# Editing an antibody against Spo0F

Sporulation initiation phosphotransferase F (Spo0F) is part of the phosphate relay that triggers spore formation in Bacilli. The site here centres on a helix near its N-terminus, with a neighbouring strand and loops.

Target: MKKILIVDDQAGIRLLLNEVFKKAGYETYLAANGLEAIRFLENIIMDCMLLDMRIPGANGIQILKHLQKLGQKMPIIMMTAYGEQDLLDQAKELGATHYFTKPFDIKELQNTVNNLLED

Starting antibody Fv: VH: QVQLVQSGAEVKKPGASVKVSCKASGYTFTNYAINWMRQAPGQGLEWMGWIFPGYNYPTYADKFQGRVTFTLDTSISTAYMELSRLRSDDTAVYYCARGNFDDPGSTMWFDIWGQGTLVTVSS VL: DVVMTQSPLSLPVTLGQPASISCRSSQSLLNNFGVTALHWYLQKPGQSPQLLIYLVSNRFSGVPDRFSGSGSGTDFTLKISRVEAEDVGVYYCMQTLEVPYTFGQGTKLEIK

All structures and outcomes below are computed predictions about the interface, not measurements. Antibody residues are marked VH or VL and numbered sequentially along each chain; unmarked residues are the target's.

## VH W50Y, F101L, P104Y and G105F

VH Trp50 rests on Leu16, and VH Phe101 on Ala11, Gly12 and Leu15. VH Pro104's backbone hydrogen-bonds to Arg14, which VH Gly105 grazes. Would these edits make predicted binding worse or better? Far worse.

All four replacements only brush the target, suggesting lost packing, though no single edit can be blamed.

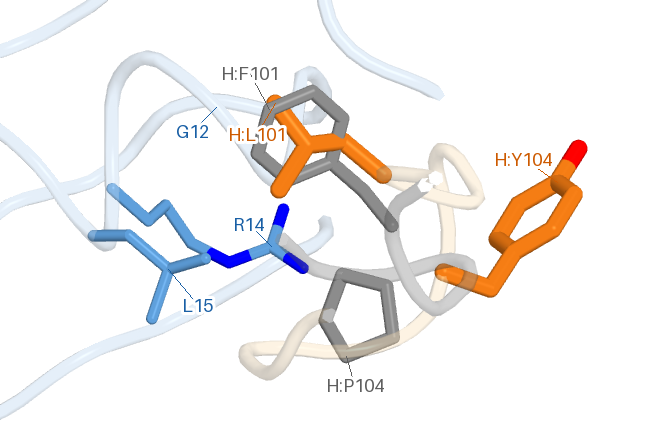
VH F101L and P104Y overlaid near Gly12, Arg14 and Leu15, with old side chains gray, new ones orange and target residues blue. In every panel, a dashed line is a polar contact in that particular model; the text goes by what most predictions agree on, which may be fewer bonds.

## VH T30P, G54R, Y55I and G105A

VH Tyr55 lies against Ile13, Pro103 and Phe104. Both glycines touch the target lightly, and VH Thr30 has no lasting contact. Is the prediction a gain, a loss or a wash? A large loss.

The model cannot place this antibody reliably, so the cause is uncertain; losing the tyrosine ring is one candidate.

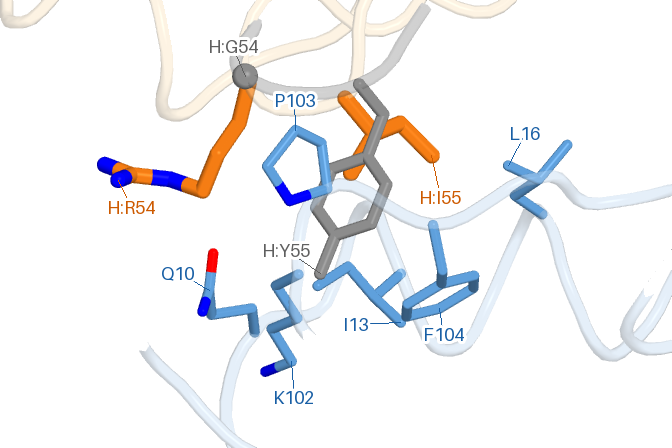
VH Y55I and G54R, with Ile13, Pro103 and Phe104.

## VH F52S, Y55H and Y57R with VL L97I

VH Phe52 covers Gly12 and Ile13, VH Tyr55 reaches Phe104, and VH Tyr57 meets Leu16, Val20 and Ile106. VL Leu97 skims Lys22. Is predicted binding impaired? Yes, severely.

No dependable arrangement emerges. Three more polar side chains probably suit this hydrophobic surface poorly.

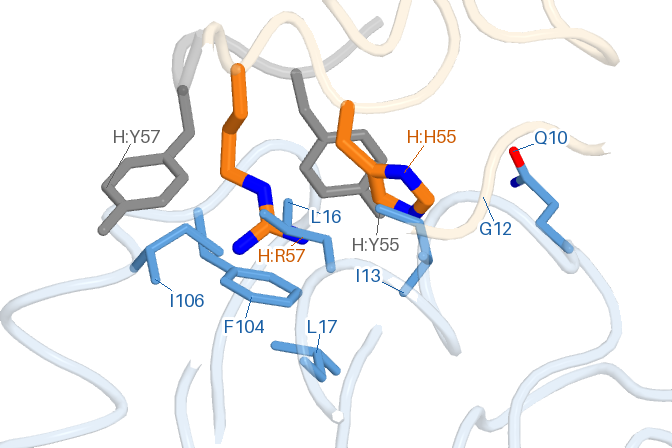
VH Y55H and Y57R laid onto the earlier pose, near Ile13, Leu16 and Ile106.

## VH T107L with VL N32E

VH Thr107 grazes Leu15, while VL Asn32 makes no consistent contact. Are these edits deleterious to modelled binding? No, they are about neutral, and the starting design stays.

Both new residues remain peripheral. VH Trp50 shifts from Leu16 to Glu19, and VH Asp103 trades its backbone hydrogen bond to Arg14 for a salt bridge, exchanges that may cancel.

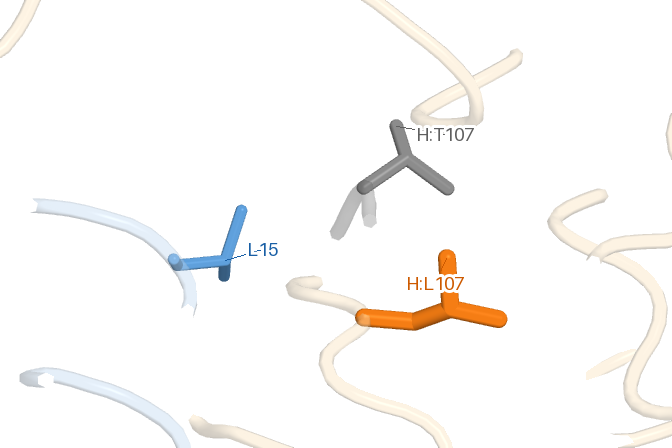
VH T107L beside Leu15.

## VH W50I, F52S, F101T and T107S

The three aromatic residues together cover Ala11, Gly12, Ile13, Leu15 and Leu16, with VH Thr107 at the edge of Leu15. Should we expect worse or better binding? Much worse.

The complex has no trustworthy predicted pose. The smaller side chains plausibly leave too much of the helix uncovered.

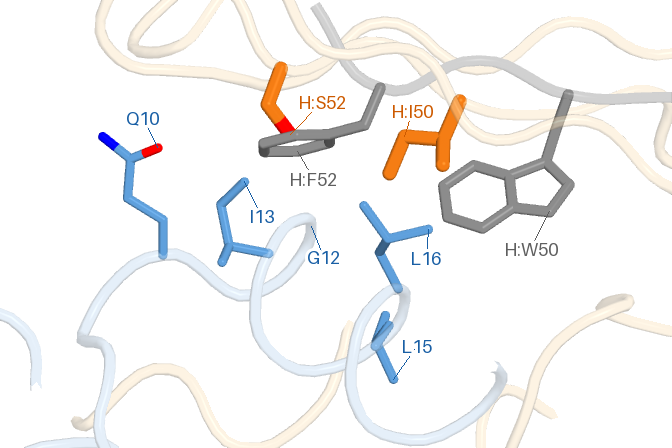
VH F52S and W50I, with Gly12, Ile13 and Leu16.

## VH G54A

VH Gly54 just reaches Pro103. Is adding a methyl group a computed gain, loss or wash? A gain, making this the best design so far.

The alanine still only grazes Pro103, but VH Trp50 now packs against and hydrogen-bonds to Glu19, and VH Phe52 reaches Leu16. Alanine is less flexible than glycine and may steady the CDR-H2 loop.

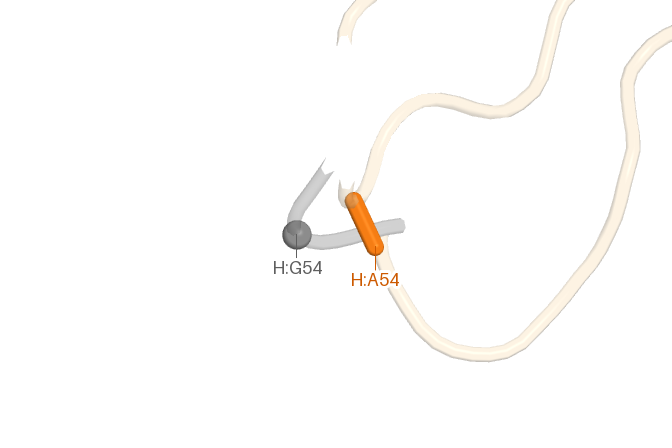
VH G54A, with no target residue close enough to draw.

## VH Y57F, D102E, G105Y and T107V

VH Tyr57 sits on Leu16, Val20 and Ile106; the other three residues skim Ala11, Arg14, Leu15 and Leu30. Do these edits impair predicted binding? No, it is roughly preserved, but they are not kept.

Phenylalanine holds the same patch, so the tyrosine hydroxyl looks dispensable. VH Tyr105 gains a backbone hydrogen bond to Arg14, while bonds to Glu19 disappear elsewhere.

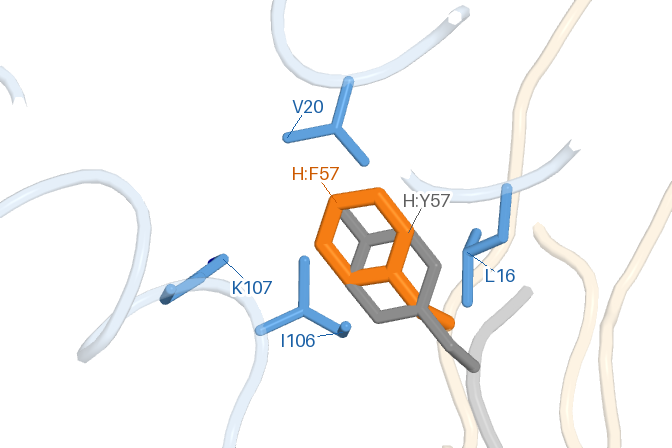
VH Y57F with Leu16, Val20 and Ile106.

## VH D103Q and T107N with VL N32Q and F33M

In the best design so far, VH Asp103 forms a salt bridge with Arg14 and VH Thr107 brushes Leu15. VL Phe33 leans on Tyr29 and Leu30, and VL Asn32 has no steady partner. Is this set deleterious in the model? No, it is advantageous, and all four edits carry forward.

VL Gln32, longer than asparagine, hydrogen-bonds to the backbone of Thr28 and Leu30. VL Met33 lies along Leu30, Ala31 and Ala32. VH Gln103 bonds to Ala11's backbone and, through its own, to Arg14, while VH Asn107 stays marginal. Together, the new contacts may outweigh those lost by VH Trp50 and VH Met108.

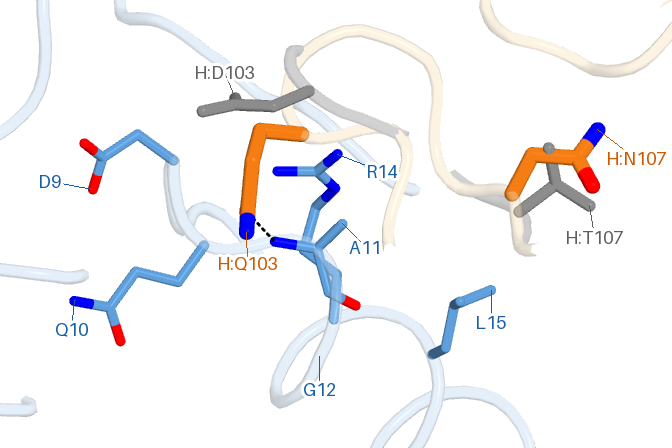
VH D103Q and T107N overlaid near Ala11, Arg14 and Leu15.

## VH P104S and F110L

VH Pro104 now only skims Arg14 and Ala32, and VH Phe110 has no stable target contact. Would these edits make modelled binding worse or better? Better, and both are kept.

Neither replacement adds a contact itself. VH Trp50 regains Glu19 and VH Met108 regains Leu15, although hydrogen bonds to Ala11 and Arg14 are lost. The pair may let CDR-H3 settle differently.

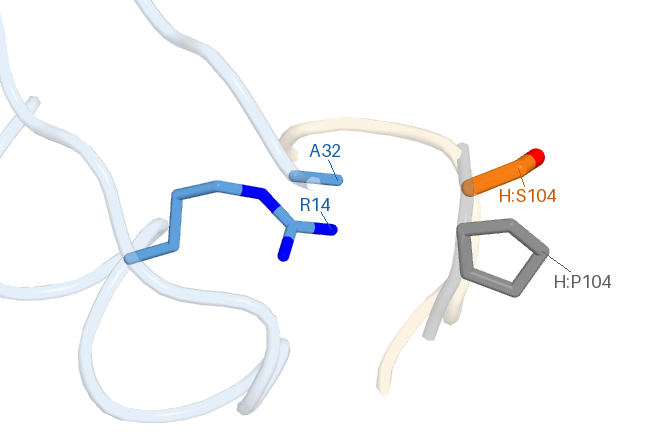
VH P104S near Arg14 and Ala32.

## VL Q32I and Y101W

VL Gln32 hydrogen-bonds to the target strand's backbone, and VL Tyr101 to Glu19. Predicted gain, loss or wash? A heavy loss.

The isoleucine rests on Glu27 and Tyr29 instead, and the tryptophan finds no steady contact. VH Trp50 and VL Val99 also release Glu19. Lost hydrogen bonding is a likely cause, but the two edits cannot be separated.

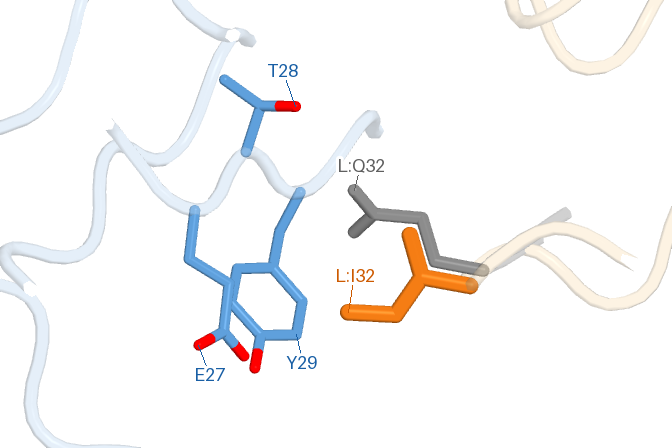
VL Q32I overlaid near Glu27, Thr28 and Tyr29.

## VH F101V

VH Phe101 spans Ala11, Gly12 and Leu15. Does valine impair computed binding? Yes, greatly.

Valine keeps Ala11 and Leu15 but misses Gly12, and the salt bridge from VL Glu98 to Lys22 disappears. Glycine leaves a shallow spot on a helix, which a broad ring probably fills better than a short branch.

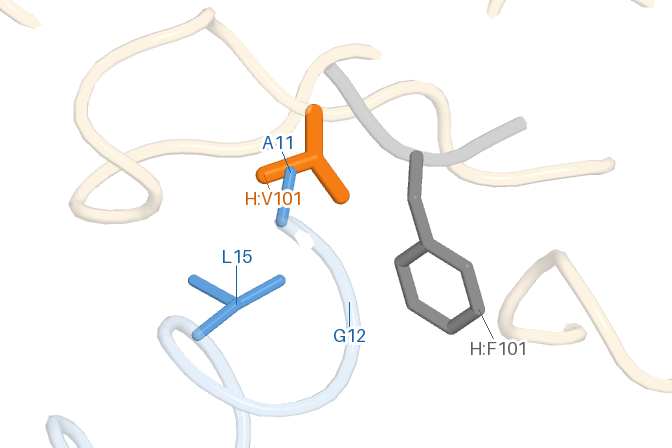
VH F101V with Ala11, Gly12 and Leu15.

## VH Y55T

VH Tyr55 nestles among Ile13, Pro103, Phe104 and Ile106. Is threonine expected to be deleterious to binding? Yes, it is.

It gives up those partners and meets only Leu16. It seems too short to bridge the helix and the adjacent loop.

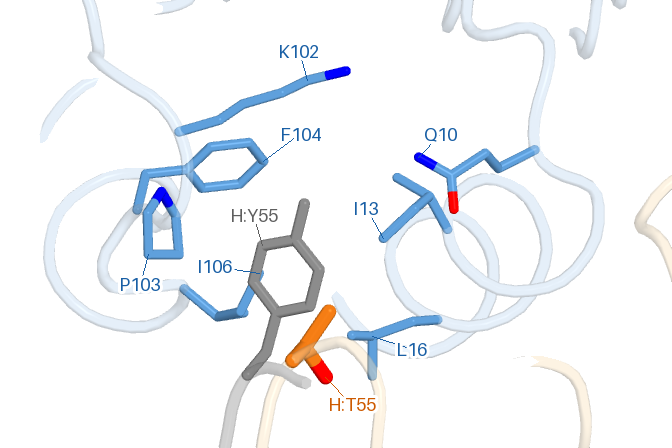
VH Y55T with Ile13, Leu16, Pro103 and Phe104.

## VL M33Q

VL Met33 now lies against Arg14 and Leu30. Would glutamine make predicted binding worse or better? Worse.

Glutamine retains Leu30 but loses Arg14. Although similar in length, its polar end is probably a poorer match for leucine and arginine's hydrocarbon stem.

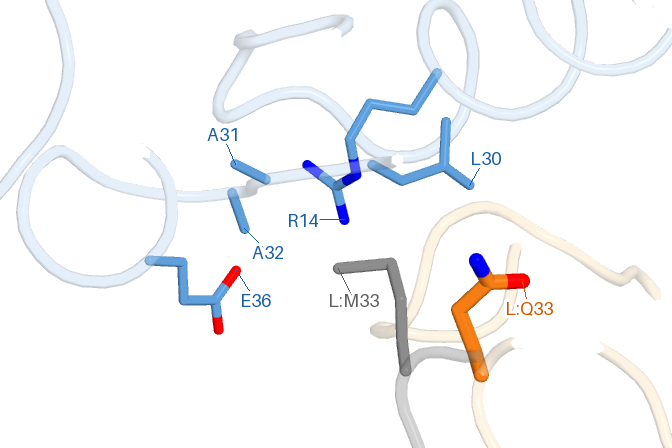
VL M33Q near Arg14 and Leu30.

## VH Y57A

VH Tyr57 covers Leu16, Val20 and Ile106. Does the model see a gain, loss or wash? A large loss.

Alanine reaches only Leu16, and neighbouring VH Phe52 and VH Tyr55 lose some packing too. Since phenylalanine preserves this patch in an earlier design, the ring appears to be what matters.

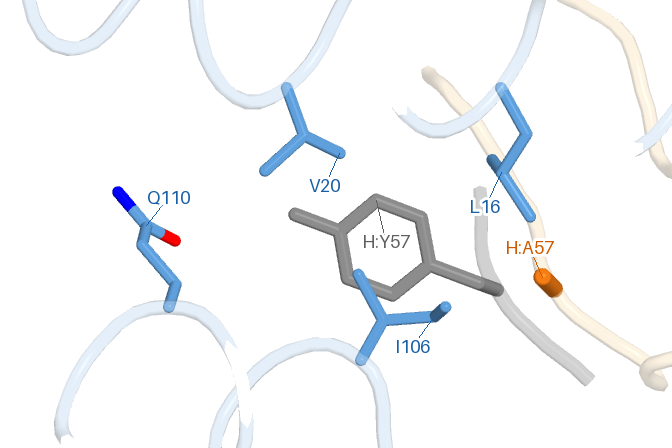
VH Y57A with Leu16, Val20 and Ile106.

## VH Q103W

VH Gln103 hydrogen-bonds to Arg14 through its backbone. Is modelled binding impaired by tryptophan? Yes, sharply.

That bond survives and others appear, so the contacts do not explain the result. The bulky ring might strain the loop.

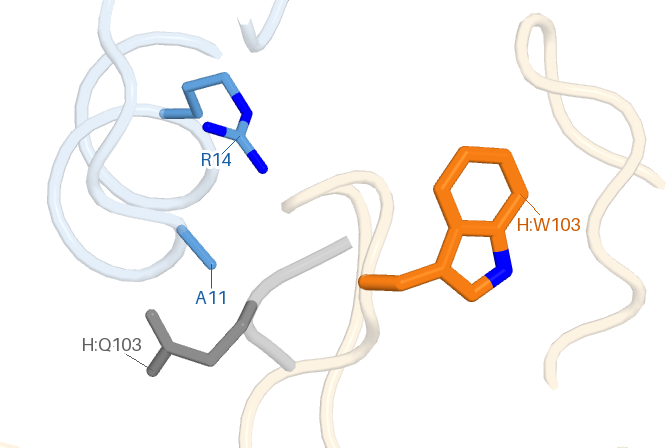
VH Q103W near Ala11 and Arg14.

## VH D102I

VH Asp102 makes only glancing contact with Ala11 and Arg14. Is isoleucine deleterious to predicted binding? Yes, strongly.

Its own contacts are similar, but VH Phe101 loses Leu15, VH Trp50 its bond to Glu19, and VL Glu98 its salt bridge. Glutamate is tolerated here alongside other edits, so an acidic residue may help shape the loop.

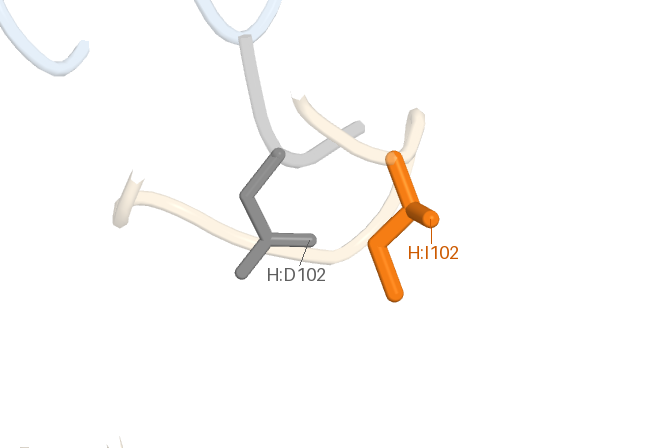
VH D102I, with no target residue near enough to show.

## What this target wants

The best design overall combines VH G54A, D103Q, P104S, T107N and F110L with VL N32Q and F33M, and is predicted to bind far better than the start.

Final design: VH: QVQLVQSGAEVKKPGASVKVSCKASGYTFTNYAINWMRQAPGQGLEWMGWIFPAYNYPTYADKFQGRVTFTLDTSISTAYMELSRLRSDDTAVYYCARGNFDQSGSNMWLDIWGQGTLVTVSS VL: DVVMTQSPLSLPVTLGQPASISCRSSQSLLNQMGVTALHWYLQKPGQSPQLLIYLVSNRFSGVPDRFSGSGSGTDFTLKISRVEAEDVGVYYCMQTLEVPYTFGQGTKLEIK

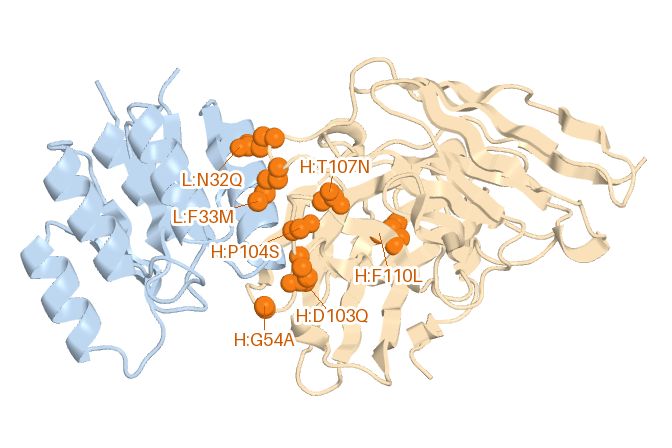
The final complex, with the target pale blue, the antibody pale orange and changed side chains as orange spheres.

The predictions favor aromatic rings over the helix and its hydrophobic surroundings: VH Phe101 at Gly12, VH Tyr55 between Ile13 and Phe104, and VH Tyr57 across Leu16, Val20 and Ile106. Shrinking any one weakens predicted binding. VH Trp50 and VH Phe52 complete this surface, though they are only edited in groups.

Around that core, the models favor hydrogen-bond donors for Glu19 (VH Trp50 and VL Tyr101), an acid for Lys22 (VL Glu98), an amide that reaches the strand's backbone (VL Gln32), and a nonpolar side chain on Leu30 (VL Met33).

They also favor alanine at VH 54, and disfavor isoleucine at VH 102 and tryptophan at VH 103. Avoid small or polar replacements for the core rings, and do not assume that a loop side chain is free to change because it hardly meets the target.